The target is a putative bacterial pre-16S rRNA nuclease. Its binding site spans a helical surface of mixed hydrophobic and charged side chains, together with a neighboring strand and loops.

Target sequence: MVRILGIDWGERRVGVALSDESRTIASPHSVIVRSPSINKDLGRILKLVGEHDVACVVVGNPITMDGTQGPAADKVEKIVGKLRNLLDVPVVTWDERLSTAEAQKVLIDGDVSRRKRKKIVDRVAAALILQTYLDSGSWREN

The starting design is a three-helix minibinder of 86 residues: MTKEEKELEFKMVFRMLSMFMERQLKKVKKIIRSKKHLKEWKKIRKKFKKLKKNVHKIKTLEELLKPFEPIAEKLRKLRERAKKEQ

Co-folded model of the target and the binder:
């Protein structure tokens, strides 16, 4: 188990990213379209963890820019709790504010219309979260 | 995914990886104390610049990630060695 899985848990879709085996770069992997069953959605994550020899799952924590817990962060906290109960590997949250403003602009700027971005943004957002985690070096402490 | 969507994802990932590589290059340069490590840093920077110059020849995300991975790994290892000399 050498790869790290990054997750951007959204209302309608879950963006998924994977690291390389050296835990140096993150790349977009897939999108899970959420179902009415949270357990089915979580089961898809468990399958990815097994299939890719994942050693750690990083879930983006959408705390507001001033540091307050909002409804999105509350939902992520519940999901992380469920994942920790279901997985044998660490599940960590990663504060999305720790991305730089330049990195976050990848999701907004460039030649991309806002309406065409939605599906691509899900996977790339997960990769951005994972990349900032990898660059911090925090994975060496686990 | 359509061709247009694949091209967009490629552009976004390229921008993301390039931004993080530039930041890491700056951070590592600031901690280098030896001439040996500076030579290694310059070689890594040159490979990264060559990859950026040639990106128009790359068609898929997999083809983009493949050359990025070893460059990023060499920079990470250099960072660890440079930290030990401080």
């Amino acid at each position: 188990m050498v790869r790290i899985l990054g997750i951007d848990w959204g209302e309608r879709r879950v963006g998924v990213a994977l690291s390389d085996e050296s835990r140096t770069i993150a790349s977009p992997h897939s999108v899970i379209v959420r179902s009415p069953s949270i357990n089915k959605d979580l089961g898809r994550i468990l399958k990815l963890v097994g299939e890719h020899d994942v050693a750690c799952v990083v879930v983006g924590n959408p705390i507001t820019m001033d540091g307050t817990q909002g409804p999105a962060a509350d939902k992520v906290e519940k999901i992380v709790g469920k994942l920790r109960n279901l997985l044998d590997v660490p599940v960590v949250t990663w504060d999305e504010r720790l991305s730089t403003a330049e990195a976050q602009k990848v999701l907004i700027d460039g030649d991309v219309s806002r309406r065409k971005r939605k599906k691509i943004v899900d996977r790339v957002a997960a990769a951005l979260i994972l990349q900032t985690y990898l660059d911090s070096g925090s994975w060496r402490e686990n | 995914m359509t061709k247009e969507e694949k091209e967009l994802e490629f552009k976004m990932v390229f921008r993301m990886l390039s931004m993080f590589m530039e930041r890491q290059l700056k951070k590592v340069k600031k901690i280098i104390r030896s001439k040996k490590h500076l030579k290694e840093w310059k070689k890594i920077r040159k490979k990264f610049k060559k990859l950026k110059k040639n990106v128009h020849k790359i068609k898929t995300l997999e083809e983009l990630l493949k050359p990025f991975e070893p460059i990023a790994e060499k920079l990470r290892k250099l960072r660890e060695r440079a930290k030990k000399e401080q």

All structures and binding outcomes here come from computation, not from measurement. Every substitution is in the binder, and each mutant is made from and compared with the working design, the best so far, which is initially the starting design.

What do E4F and E9L, early in helix 1, do to the complex? They are predicted to destabilize it strongly. Binder E4 has no steady contact, whereas E9 lies against target P28 and I120 and forms a salt bridge with R123. Leucine cannot make that bridge, but the mutant cannot be placed reliably on the target, so the cause is uncertain.

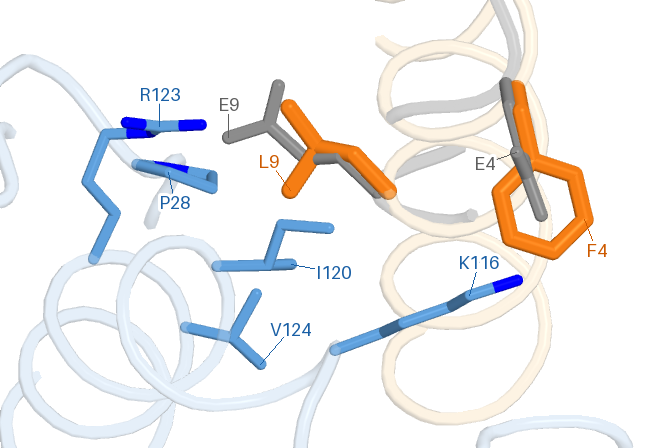
E4F and E9L, overlaid on the earlier pose near target P28, I120 and R123, with old side chains gray, new ones orange and target residues blue. Here and below, any dashes link polar atoms that lie close in one sampled model; the text goes by what most predictions agree on, which may be fewer bonds.

How do E5I and F20Y, both in helix 1, fare? The pair is predicted to be highly deleterious. In the working design, E5 touches target I120, and the F20 ring rests on target L128, Q131 and T132. Tyrosine's hydroxyl may be hard to accommodate there, though no dependable pose emerges to show it.

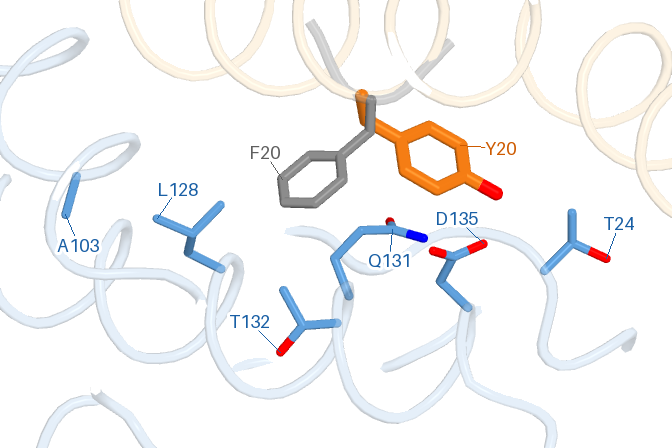
F20Y beside target L128, Q131, T132 and D135.

What follows from E9D and M16E in helix 1, with E69Q in helix 3? Severe destabilization is predicted, with no trustworthy binding mode. Aspartate shortens the side chain that reaches target R123, and glutamine removes a charge near target D20. The likeliest culprit is M16E, which puts a carboxylate where methionine covers nonpolar target A127 and L128.

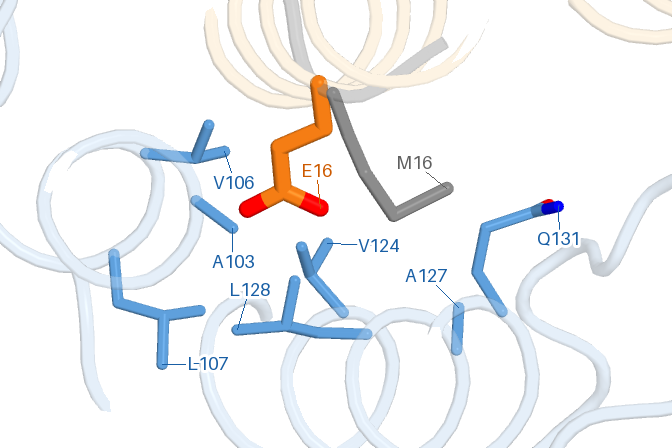
M16E, overlaid on the earlier pose near target V124, A127 and L128.

What about E5M with M12I in helix 1? This mutant is predicted to be neutral. Binder I12 meets target V106, L107 and V124 just as methionine does, and M5 keeps target I120 while adding K119. Binder F20 trades target L128 and T132 for D135. One hydrophobic side chain seems to stand in for another at position 12, and the working design stays unchanged.

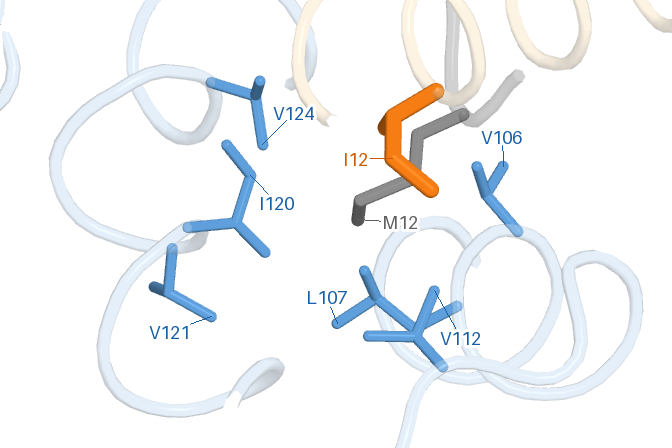
M12I among target V106, L107 and V124.

What is the effect of M19P and Q24R in helix 1, plus E73R in helix 3? They are predicted to destabilize the complex. Binder R24 gains a salt bridge to target D135 and a hydrogen bond to the backbone of target T24, while position 73 remains peripheral. However, P19 loses methionine's contacts with target E102 and A103. Proline also lacks the backbone NH that a helix relies on, which may outweigh the gains.

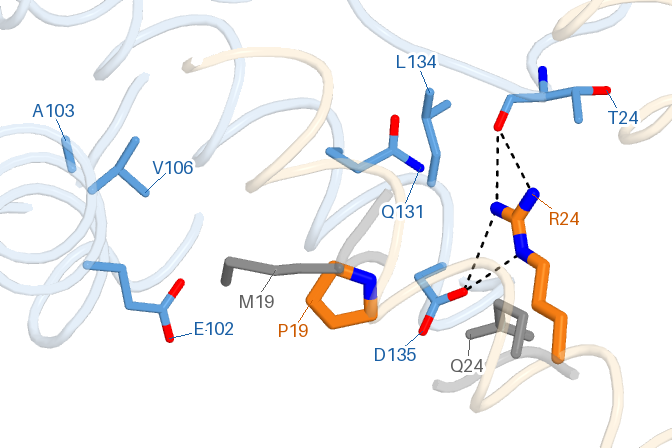
M19P and Q24R near target T24, E102, A103 and D135.

How does the binder respond to M1Y at its tip, M19V in helix 1 and E69W in helix 3? The combination is predicted to be very deleterious, and its placement is uncertain. Binder M1 only grazes target R123. Valine shortens the side chain lying on target E102 and A103, and tryptophan could crowd target D20 and I25, but these effects cannot be separated.

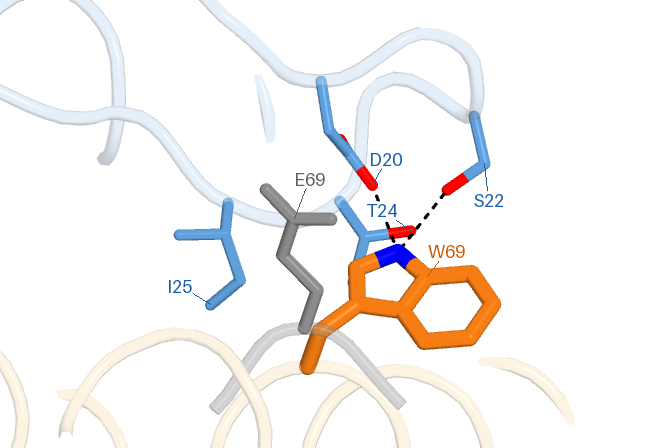
E69W beside target D20, S22, T24 and I25.

What happens with E4D in helix 1 and A72K in helix 3? The complex is predicted to be destabilized. Position 4 still has no steady partner. Binder K72 keeps alanine's contact with target T24, adds I25 and pairs with D135, but the bridge from binder E80 to target R140 disappears. A long side chain at position 72 may disturb how helix 3 sits.

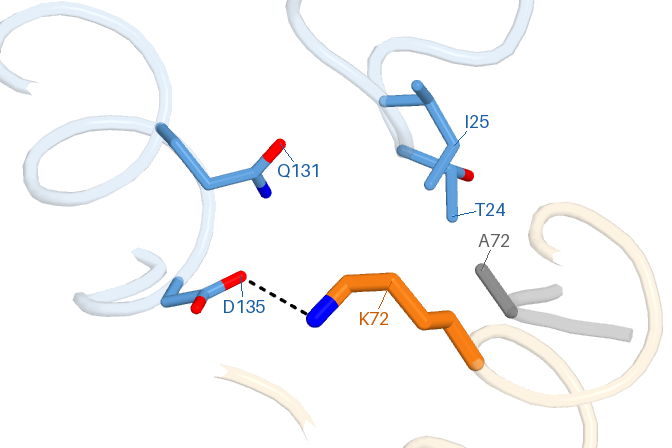
A72K near target T24, I25 and D135.

Where do E9W and K11S in helix 1, with E80W in helix 3, lead? They are predicted to destabilize the complex greatly, leaving no credible pose. Binder K11 has no steady contact to lose. The tryptophans, though, replace glutamates paired with target R123 and R140, and their bulk combined with the lost charge pairing is a plausible cause.

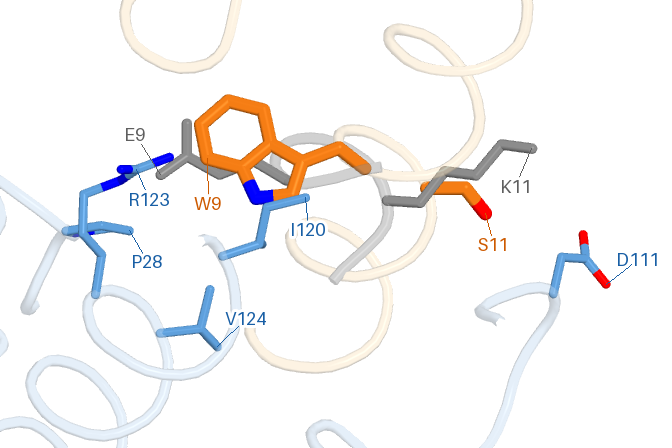
E9W and K11S, overlaid on the earlier pose near target P28, D111, I120 and R123.

How do M12Y and R15H in helix 1 compare with the working design? They are predicted to be deleterious. Binder Y12 retains target V106 and L107 but exchanges V124 for I120. Binder H15 settles on target V106, which arginine only brushes. The rigid tyrosine ring may fit this hydrophobic patch less well than an aliphatic chain, although histidine could also be responsible.

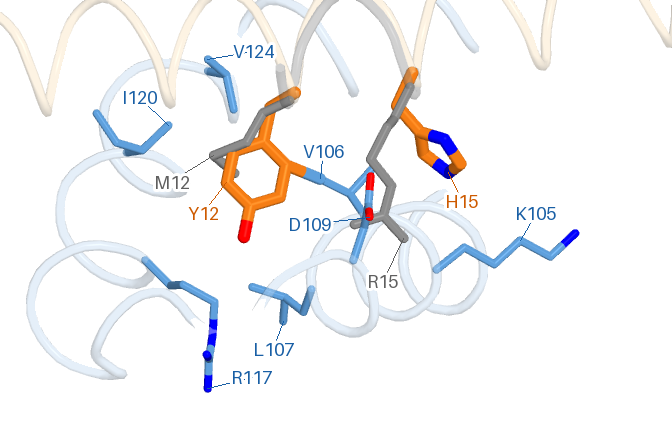
M12Y and R15H near target V106, L107, I120 and V124.

What comes of V13T in helix 1 and R76H in helix 3? They are predicted to stabilize the complex. Threonine, shaped like valine, keeps the contact with target P28. Binder R76 sits close to the equally positive target R140, whereas H76 hydrogen-bonds to it. Relieving that repulsion probably helps, even though binder A72 leaves target T24 and E80 loses its bridge to target R140. Both substitutions enter the working design.

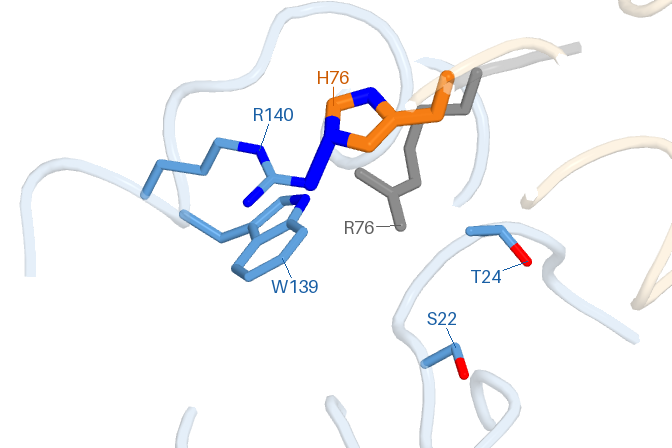
R76H near target S22, T24 and R140.

What do E9L, R15H and L17A in helix 1 do together? The prediction is that they are deleterious. Binder L9 stays on target P28 and I120 without the bridge to R123, and H15 moves from target V106 to D109. Binder A17 scarcely reaches target I25, which leucine lies against. The binder shifts, and its M12 loses target V124, suggesting poorer hydrophobic packing along the helix.

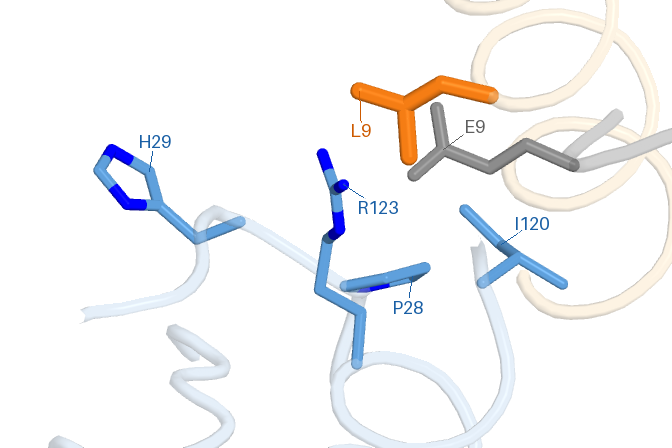
E9L near target P28, I120 and R123.

How does M12V with K27R, both in helix 1, turn out? It is predicted to be strongly destabilizing. Yet V12 keeps target V106, L107 and V124, and binder R27, replacing a lysine without steady contact, joins binder R23 in new salt bridges to target D135. The contacts do not explain this outcome.

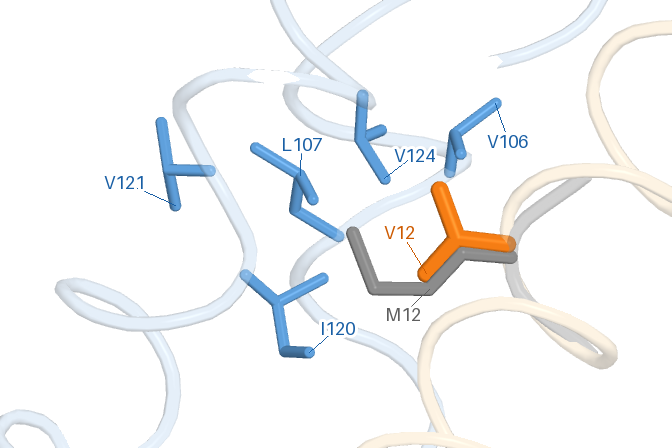
M12V among target V106, L107 and V124.

What results from E9L and R15K in helix 1, with L65N in helix 3? This mutant is predicted to be beneficial. Binder L9 gives up target P28 and the salt bridge, lying instead against target I120 and R123. Binder K15 stays on target V106, and N65 drops leucine's contact with target I25 but hydrogen-bonds to S27. The pose shifts, letting binder E5 pair with target K119 and binder L8 touch target K116. Since E9L also appears in deleterious mutants, its value seems to depend on its companions. All three substitutions are carried forward.

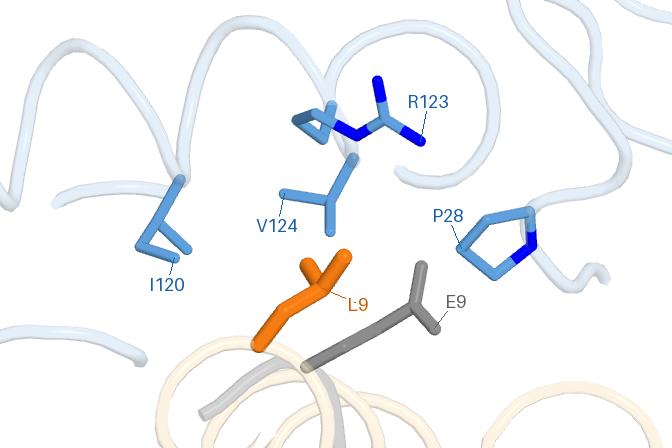
E9L beside target P28, I120, R123 and V124.

What about M12V and K26E in helix 1, F48H in helix 2 and K83E in helix 3? Together they are predicted to stabilize the complex. Binder V12 keeps target I120 and releases L107, while positions 26 and 48 have no steady target contact before or after. K83E removes a positive charge near target R140, a plausible benefit. Elsewhere, binder K15 hydrogen-bonds to the backbone of target D109, and binder F20 reaches target A127. Given its earlier showing, M12V cannot simply be credited. The working design takes all four.

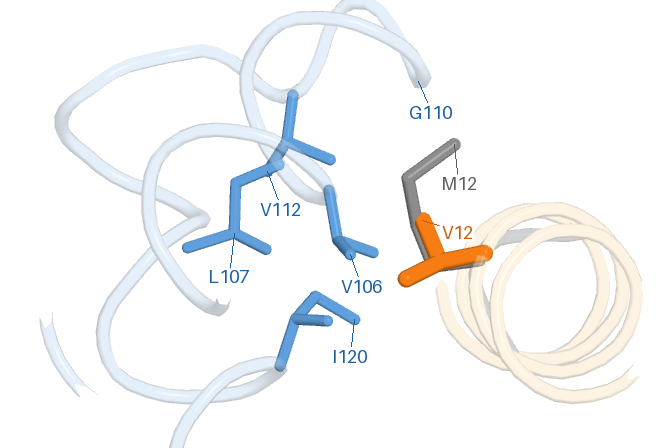
M12V near target V106, L107 and I120.

What is the result of F20Y in helix 1 with R79L in helix 3? A large destabilization is predicted. Binder F20 nestles among target I25, A26, A127, L128 and Q131. Tyrosine keeps only Q131 of these and turns to target D135 for a hydrogen bond, as the pose shifts. Binder L79 escapes arginine's repulsion from target R140 but also loses that contact. Both F20Y mutants fare badly, suggesting that this pocket prefers a ring without a hydroxyl.

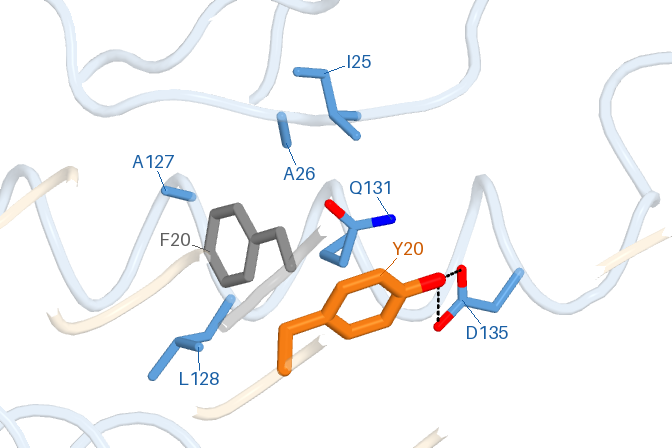
F20Y near target I25, A127, L128, Q131 and D135.

How do R23K in helix 1 and E69Y, A72I and E73Q in helix 3 perform? They are predicted to be severely deleterious. Binder R23 bridges target E102 and D135, but lysine holds only E102. Binder Y69 comes to rest on target S22 and T24, I72 stays on target T24, and position 73 remains marginal. The added bulk may drive the accompanying shift, in which binder L9 leaves target I120 and R123, and binder E5 loses its bridge to target K119.

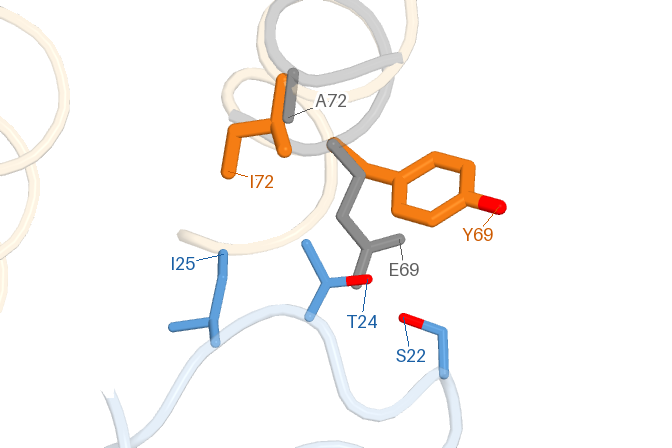
E69Y and A72I near target S22, T24 and I25, with the old binder overlaid on the new pose.

What do L8M, T13V and Q24R in helix 1 bring? They are predicted to destabilize the complex sharply. Binder M8 keeps target K116 and I120 but loses V112, and V13 still touches target P28. Binder R24 turns glutamine's hydrogen bond with target D135 into a salt bridge and bonds to the target T24 backbone. Meanwhile binder M16 loses target P28 and V124, so weaker central packing may outweigh the polar gains.

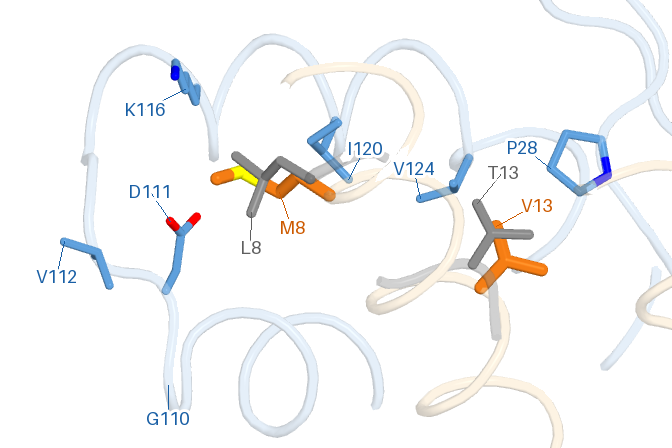
L8M and T13V near target P28, V112, K116 and I120.

What happens with E4L, L8R and R23K in helix 1 and E69R in helix 3? The mutant is predicted to be highly deleterious. Binder L4 forfeits the bridge that E4 now makes with target K116, while R8 loses target V112 and brings a like charge beside that same lysine. Binder K23 again misses target D135. The pose shifts, and a new bridge from binder R69 to target D20 apparently cannot compensate.

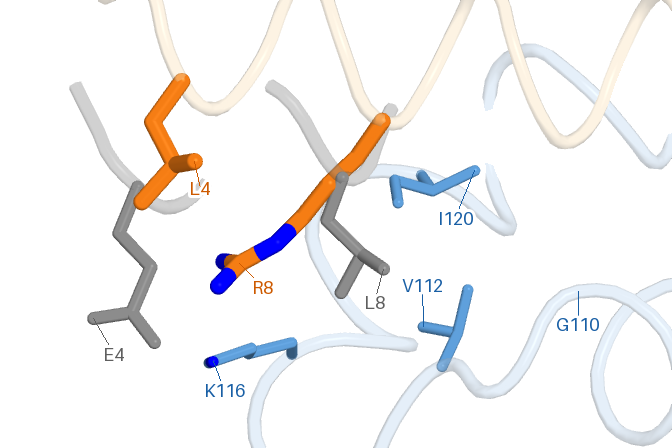
E4L and L8R near target V112, K116 and I120.

The best design overall carries E9L, M12V, V13T, R15K, K26E, F48H, L65N, R76H and K83E. It has a confidently modelled interface and is predicted to bind far better than the start.

Final sequence: MTKEEKELLFKVTFKMLSMFMERQLEKVKKIIRSKKHLKEWKKIRKKHKKLKKNVHKIKTLEELNKPFEPIAEKLHKLRERAEKEQ

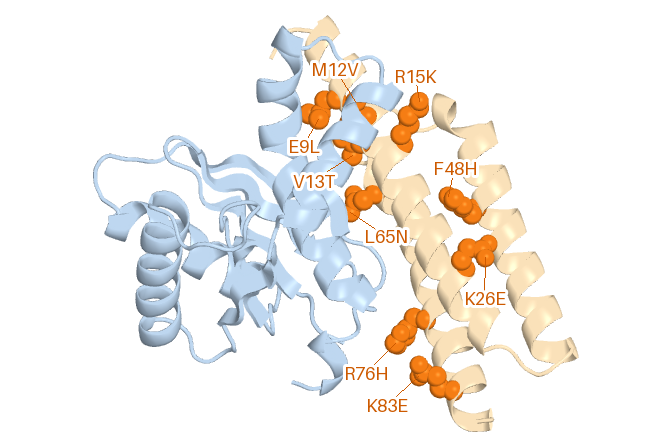
The whole final complex, with the target pale blue, the binder pale orange and side chains that differ from the start as orange spheres.

Because every mutant combines substitutions, preferences at single positions are inferences. The predictions favor a hydrophobic stripe along binder helix 1. M16 covers target P28, V106, V124, A127 and L128, with F20 in the adjacent pocket and M19 on target V106. L8, L9 and an aliphatic residue at position 12 gather around target I120.

Around this stripe, the predictions favor complementary polar groups: binder E4 and E5 for target K116 and K119, binder K15 for the target D109 backbone, binder R23 for target E102 and D135, and binder Q24 for target D135. On helix 3, they favor asparagine at 65 against target S27, a small residue at 72 against target T24, and less positive charge at 76 and 83.

They argue against charge at binder positions 8 and 16, tyrosine at 12 or 20, proline within helix 1, lysine at 23, arginine at 24 and bulky side chains at 69 or 72. An added salt bridge alone is no sign of improvement, since several mutants gain one and are still predicted to bind worse.